Interviewer: The target is the Bacteroidota UPF0102 protein DRI71_00315: MINRKRIGDRGEDNAVNFLLANGYEVLQRNFRFGRGEVDIIAQKSEILVFIEVKTRKNTNYGYPETFLSEPQQERIHLAAEEYVIQNKWQGNIRFDIISILWDADTSNFEHFEDAF

The starting binder is a nanobody: QVQLVETGGGLVQPGGSLRLSCTASGFTYPILRMTWYRQAPGKQRELVAVIYFHRGRTNYTDSVRGRFTISRDNTKNMVYLQMNSLKPEDTAVYYCNVYRDDSWGQGTQVTVSS

Modelled complex:
């Protein structure tokens, strides 16, 4: 039996493994500050990447921004601003979405770089 | 230290236009977005418009959508608010902001009155 919390945790863990396999260093997970929150903060080369993970049950091949509402994007931007200041980051940044099509025994990953 | 300077306010008749400017300086980190807020006497400060520097997305509060346009000039580190079809209810002090509400400028007064 799979409950909703375990499905969410498995999705995020799978996204981390996908990132590591693709040459990213995962710096932090579930970063929060005030109203700001972001699922994964990672780095590849000299780019700091703020990543939101979306688990979906149906195919949706529209623009990646349709996965995130404006309030969700705002929260991620707030988290990114705080992280950049706290860590004195001076380099480039990027905002990505990892979409996981979740079905009992299978998962398909789509990594939308520079999605929002 | 980040400093925010708002200019361009004034007295204008209903239906008129004004263009506000925001200059921000003193950054020690990348600016990811800029917002315009306004505050009428006796009211809470409210969001008016936002521009996200990464991809240039904009958003507006419903009462100004279609009348106001936020934009930026990357070469001068400036953000603008073009205000058209002004109404008396747009009367307020206008502020720009780049991060947290503890970094505010003096604001610029906009008064819409016949």
């Amino acid at each position: 039996m799979i409950n909703r919390k375990r499905i969410g945790d498995r999705g995020e863990d799978n996204a981390v493994n996908f990132l590591l396999a693709n040459g990213y260093e995962v710096l932090q997970r579930n970063f929060r500050f005030g109203r700001g929150e972001v699922d994964i903060i990672a780095q590849k080369s000299e780019i700091l990447v703020f990543i939101e993970v979306k688990t979906r049950k149906n195919t949706n091949y529209g623009y990646p921004e349709t996965f995130l509402s404006e309030p969700q994007q705002e929260r991620i931007h707030l988290a990114a601003e705080e992280y950049v200041i706290q860590n004195k980051w001076q380099g480039n940044i990027r905002f990505d979405i990892i979409s996981i099509l979740w079905d009992a025994d299978t998962s398909n990953f789509e990594h939308f770089e520079d999605a929002f | 230290q980040v400093q925010l300077v708002e200019t361009g306010g004034g007295l204008v008749q209903p239906g008129g236009s004004l263009r506000l400017s925001c200059t921000a300086s003193g950054f020690t980190y990348p600016i990811l977005r800029m917002t315009w807020y306004r505050q009428a006497p006796g009211k809470q400060r409210e969001l008016v418009a936002v521009i996200y520097f990464h991809r240039g997305r904009t958003n507006y509060t419903d009462s100004v959508r279609g009348r106001f346009t936020i934009s930026r000039d990357n070469t001068k580190n400036m953000v603008y608010l073009q205000m058209n079809s002004l109404k008396p209810e747009d009367t307020a002090v206008y502020y720009c902001n780049v991060y947290r509400d503890d970094s505010w400028g003096q604001g610029t007064q906009v008064t819409v009155s016949s």

Where do they meet?

Designer: On a target surface combining acidic E65, E74, E81 and E82 with hydrophobic V84, I85, I93 and F95. The binder's CDR1 covers much of the hydrophobic patch, while its R33, R55 and R100 form salt bridges. Numbering is sequential along each chain. All structures here are computed models, and the outcomes are predictions drawn from them, not measurements.

Interviewer: Does the first step, P30→I + R57→K, gain or lose affinity?

Designer: It gains a great deal of predicted affinity and becomes the parent sequence, the basis for further swaps. Binder I30 keeps proline's contact with target V84, adds W89 and Q90, and forms a backbone hydrogen bond with W89, plausibly using the amide hydrogen proline lacks. In CDR2, K57 makes a salt bridge to target E70, which arginine only grazed. Either swap could be responsible.

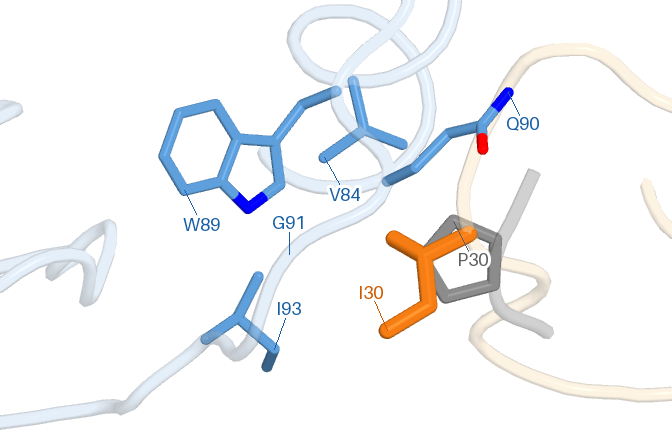
P30→I near target V84, W89 and Q90, with the old side chain gray, the new orange and the target's residues blue. Dashes in these pictures mark polar contacts in a single prediction; some don't hold up in repeat predictions, and the text doesn't count them.

Interviewer: Does L32→Y + V98→T hurt binding?

Designer: Yes, badly, in the prediction. Binder L32 nestles against target A80, E81, V84 and I93, while binder V98 hardly reaches the target. Tyrosine may crowd that patch, but the variant has no reliable placement to show it.

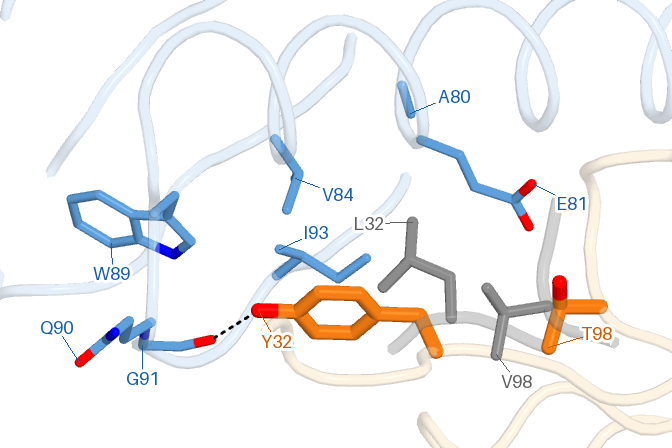
L32→Y + V98→T near target A80, E81, V84 and I93.

Interviewer: Would you expect L32→N + Y52→K to help engagement?

Designer: No, I'd expect it to hinder engagement severely. No convincing complex emerges. Asparagine puts a polar group on a largely hydrophobic patch, and lysine replaces a ring that rested on target H77 and hydrogen-bonded to E74. Either could be costly.

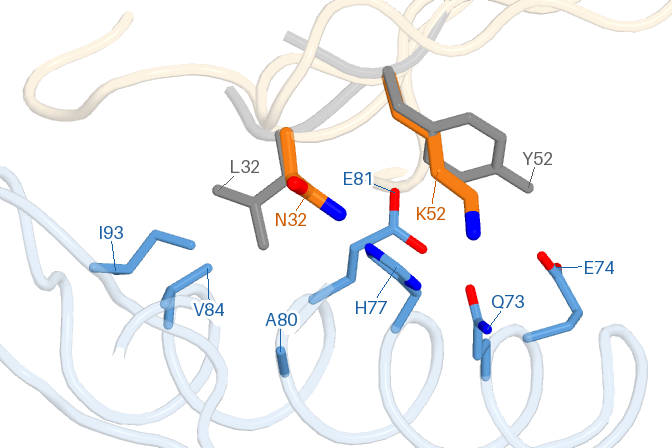
L32→N + Y52→K laid onto the parent sequence's pose, near target E74, H77 and V84.

Interviewer: Following L32→W + Y99→I, how does the binder compare with the parent sequence?

Designer: It is predicted to bind far worse. Tryptophan is much bulkier than leucine, and CDR3 loses the tyrosine lying against target L78, E81 and I85. The new contacts are too uncertain to interpret.

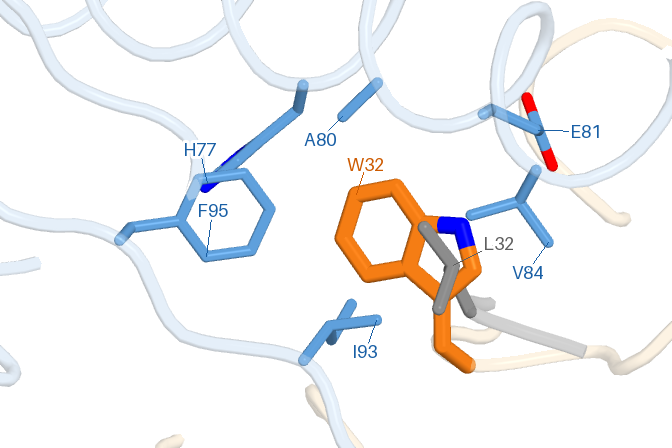
L32→W near target H77, E81, I93 and F95.

Interviewer: Is R33→Y + H54→W worth pursuing?

Designer: No, modeled binding is much worse, with no dependable pose. Tyrosine cannot reproduce arginine's salt bridges to target E74 and E81. Tryptophan may also fit poorly where histidine touched target I93 and F95 and hydrogen-bonded to D114.

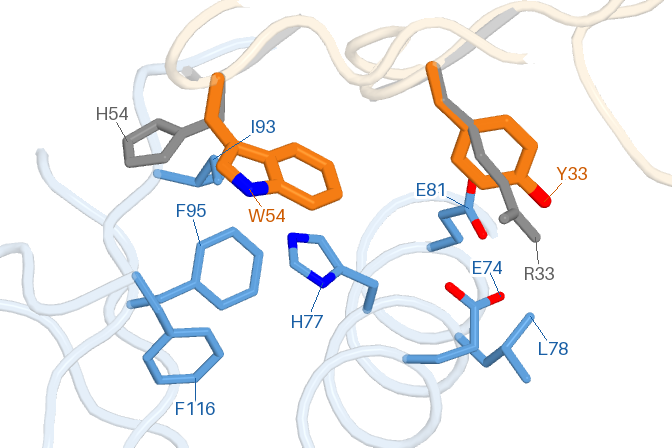
R33→Y + H54→W laid onto the parent sequence's pose, near target E74, E81 and F95.

Interviewer: Does T28→Y + D101→S lose or gain affinity?

Designer: It gains predicted affinity, and both swaps carry forward. Binder Y28 leans on target K88, and the backbone bond to target Q90 passes from binder position 28 to F27. Binder H54 picks up target F116, though some CDR1 packing is lost. Position 101 has no lasting contact before or after, so contacts cannot explain any part it plays.

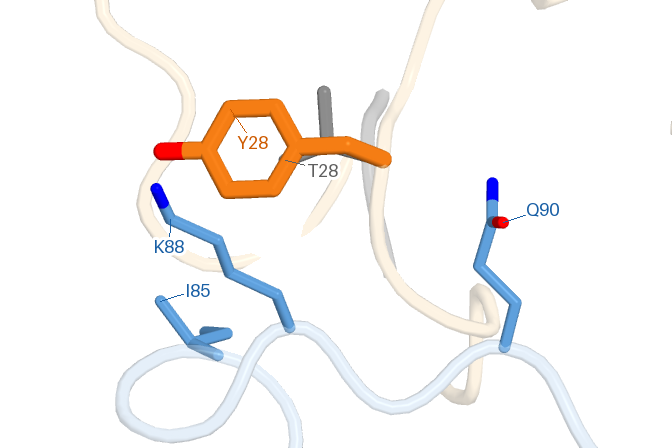
T28→Y near target I85, K88 and Q90.

Interviewer: Does Y99→N + R100→G hurt binding?

Designer: Yes, computed binding weakens. Binder Y99 spanned target L78, E81, E82 and I85, hydrogen-bonding to E82; asparagine retains only E81. Glycine gives up arginine's salt bridge to target E82 and its contact with I85. CDR3 probably loses too much of its hold on this helix.

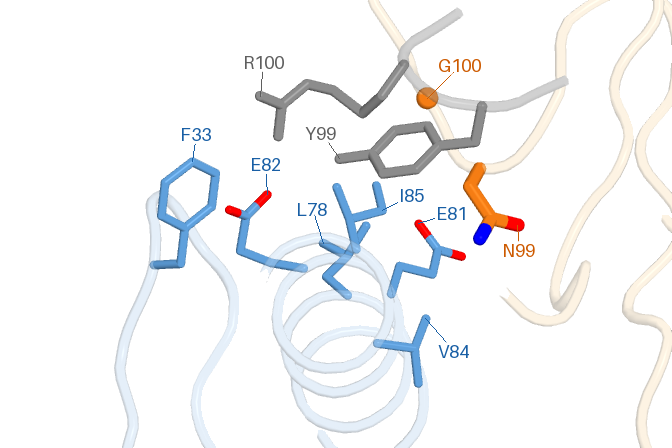
Y99→N + R100→G near target L78, E81, E82 and I85.

Interviewer: Should Y28→Q + Y99→V help the binder engage?

Designer: No, it is expected to hinder engagement. Glutamine trades packing against target K88 for a backbone bond to Q90. Valine reaches only target E81 and cannot supply tyrosine's hydrogen bond to E82. Two rings go at once, so neither takes sole blame.

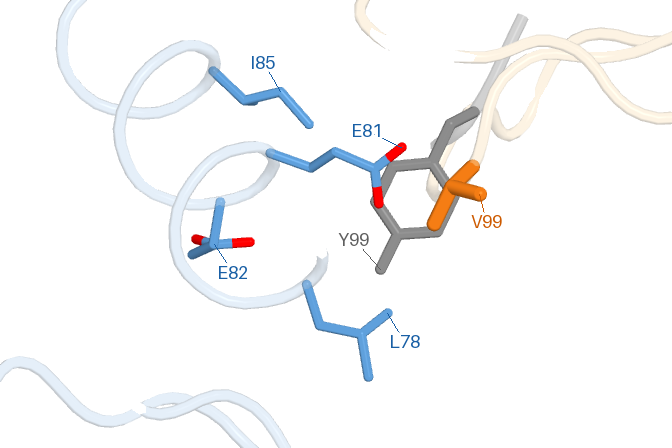
Y99→V near target L78, E81, E82 and I85.

Interviewer: How does Y28→P + I30→Y compare with the parent sequence?

Designer: It binds better in the model and becomes the new parent sequence. Binder P28 leaves target K88 and makes a backbone bond to Q90, while binder Y29 takes over that lysine. Binder Y30 keeps the backbone bond to target W89 and spreads across W89, N92 and I93, a broader fit that may help. Binder L32 shifts from target I93 to H77 and F95.

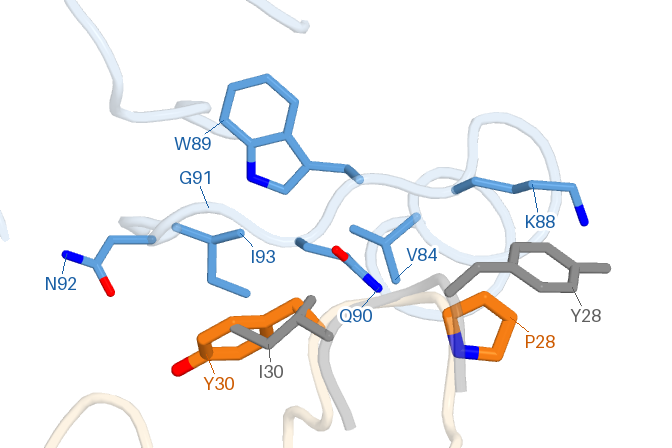
Y28→P + I30→Y near target K88, W89, Q90, N92 and I93.

Interviewer: Is L32→H + R55→H a step worth pursuing?

Designer: No, predicted binding falls sharply, and no trustworthy arrangement appears. Histidine is more polar than the leucine beside target F95. It is also shorter than arginine and mostly neutral, so it probably cannot keep binder R55's salt bridge to target E65.

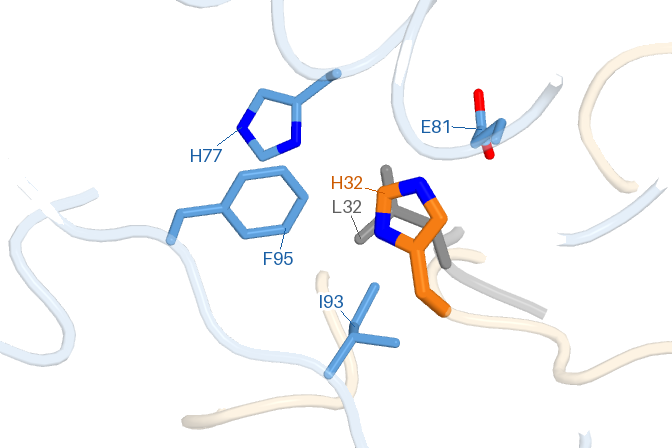
L32→H near target H77, E81, I93 and F95.

Interviewer: Is affinity gained or lost with Y29→S + R33→K?

Designer: Much is lost, by prediction. Serine still touches target V84 and I85 but misses K88. Lysine keeps the positive charge yet loses the salt bridges to target E74 and E81, suggesting that arginine's reach and forked tip matter here.

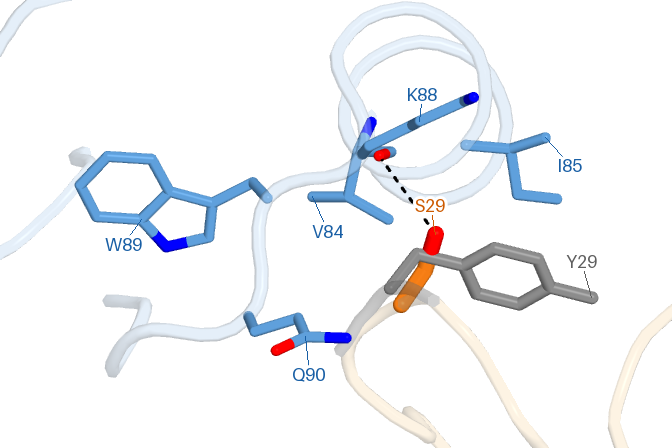
Y29→S near target V84, I85 and K88.

Interviewer: Does Y30→R + R33→G harm binding?

Designer: Yes, the predicted harm is large. Binder R30 preserves the backbone bond to target W89 and adds hydrogen bonds to G91 and N92. Glycine, however, abandons both salt bridges from binder position 33. That seems the likelier cause, although this step doesn't isolate it.

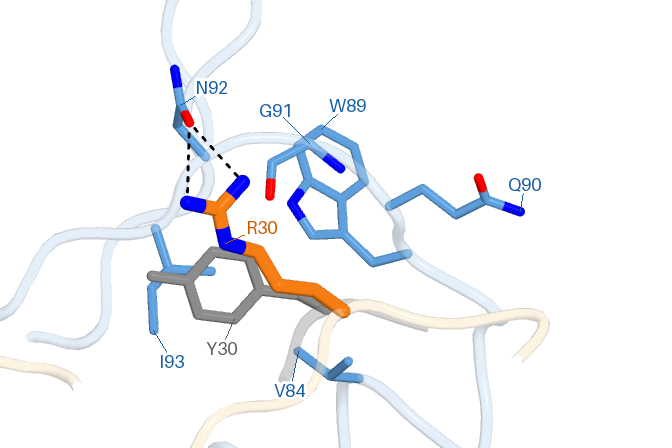
Y30→R near target W89, Q90, G91 and N92.

Interviewer: Would you expect L32→Y + Y99→I to help?

Designer: No, I'd expect much poorer engagement. Binder Y32 keeps leucine's partners, adds target I93 and hydrogen-bonds to H77. But binder R33 loses its bridge to target E74, and binder I99 reaches only target E81. Extra contacts at one position may come at a neighbor's expense.

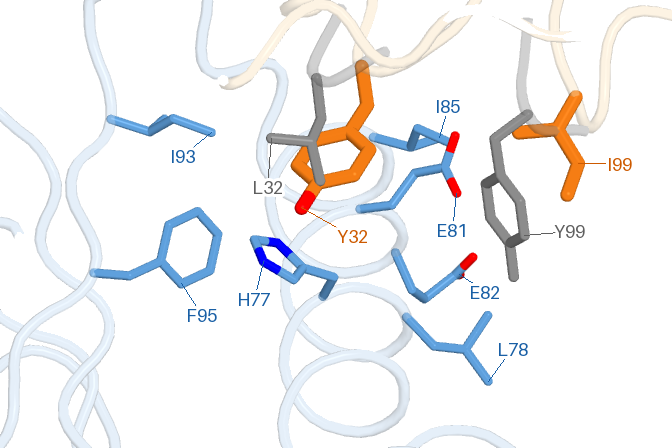
L32→Y + Y99→I near target H77, E81, E82 and F95.

Interviewer: After K57→S + Y99→P, how does binding compare?

Designer: It is predicted to be comparable, so the parent sequence stays. Serine drops the salt bridge to target E70, and proline merely brushes target E81, while binder R100 gains target F33. The contacts don't explain why those losses cost so little.

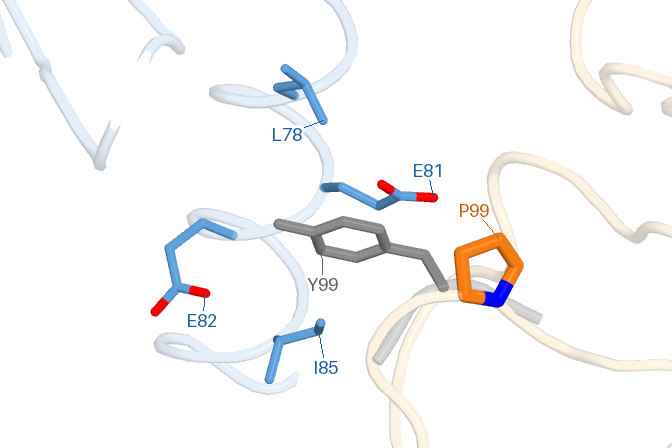
Y99→P near target L78, E81, E82 and I85.

Interviewer: Is P28→T + Y99→N worth taking further?

Designer: No, its computed binding is far worse. Threonine retains the backbone bond to target Q90, but asparagine touches only target E81. Binder R100 also turns from target E82 and I85 toward E74, and binder Y29 leaves target K88, so disturbances in both loops may contribute.

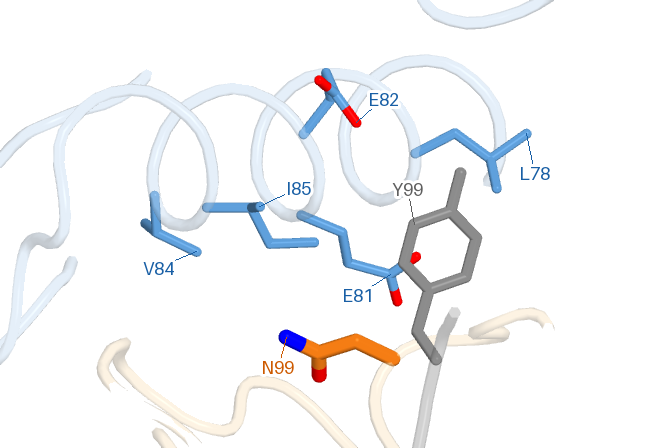
Y99→N near target L78, E81, E82 and I85.

Interviewer: Does F27→H + R33→H hurt?

Designer: Yes, modeled binding suffers greatly, and the binder's placement becomes uncertain. Binder F27 bonded to target Q90 through its backbone, which histidine could also do. Replacing arginine's bridges to target E74 and E81 looks much harder.

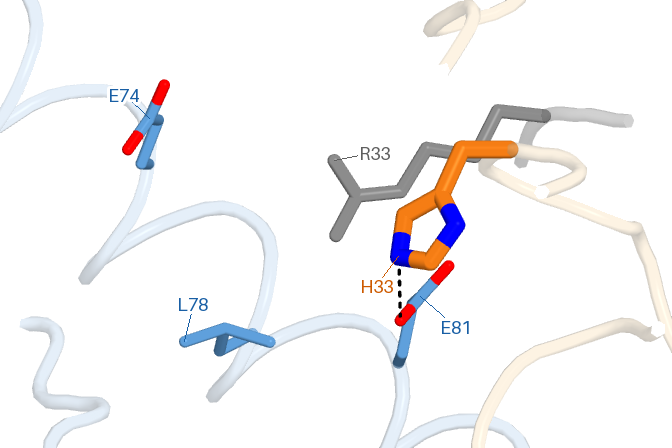
R33→H near target E74, L78 and E81.

Interviewer: Would P28→I + R55→L help engagement?

Designer: No, predicted engagement seems unaffected, and neither swap is kept. Isoleucine holds the backbone bond to target Q90 and adds contact with K88. Leucine still lies against target D114 and F116 but loses arginine's hydrogen bonds and its bridge to target E65. Those may be dispensable, or the added packing may compensate.

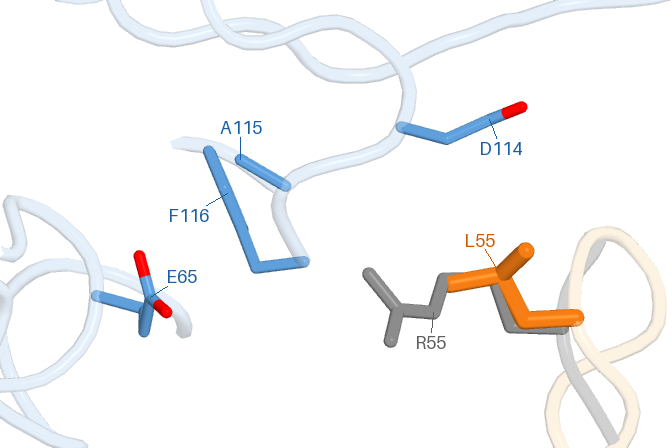
R55→L near target E65, D114, A115 and F116.

Interviewer: Which design comes out best overall?

Designer: The one carrying T28→P + P30→Y + R57→K + D101→S, with a confidently modeled interface and far better predicted binding than the start: QVQLVETGGGLVQPGGSLRLSCTASGFPYYILRMTWYRQAPGKQRELVAVIYFHRGKTNYTDSVRGRFTISRDNTKNMVYLQMNSLKPEDTAVYYCNVYRSDSWGQGTQVTVSS

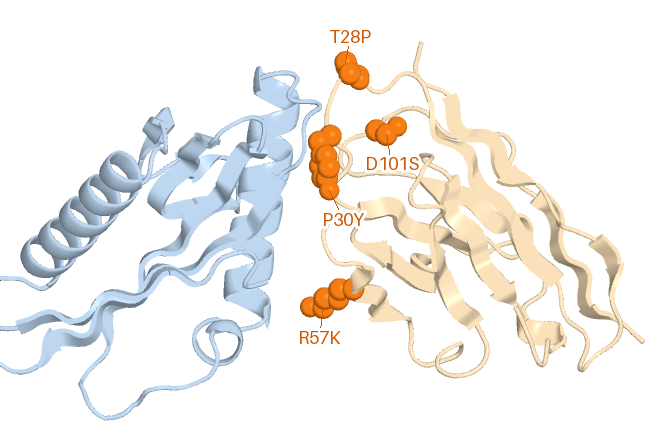
The whole final complex, with the target pale blue, the binder pale orange and side chains that differ from the start as orange spheres.

Interviewer: What does this target want from a binder?

Designer: The predictions favor a CDR1 that bonds through its backbone to target W89 and Q90 and covers the nearby hydrophobic surface, with tyrosines at binder positions 29 and 30. Position 28 accommodates proline or isoleucine. They also favor leucine at binder position 32 and arginine at 33, bridging target E74 and E81. Every variant replacing either fares far worse, so avoid aromatic or polar residues at 32, and even lysine at 33. Because the swaps come in pairs, these remain inferences.

In CDR3, the models favor binder Y99 and R100 against target E82 and I85. Variants with asparagine, valine or isoleucine at 99 all fall behind, although the proline variant shows that the aromatic ring isn't indispensable. In CDR2, binder Y52 and H54 supply rings against target H77 and F95, while the salt bridges from binder positions 55 and 57 appear more negotiable than those from 33.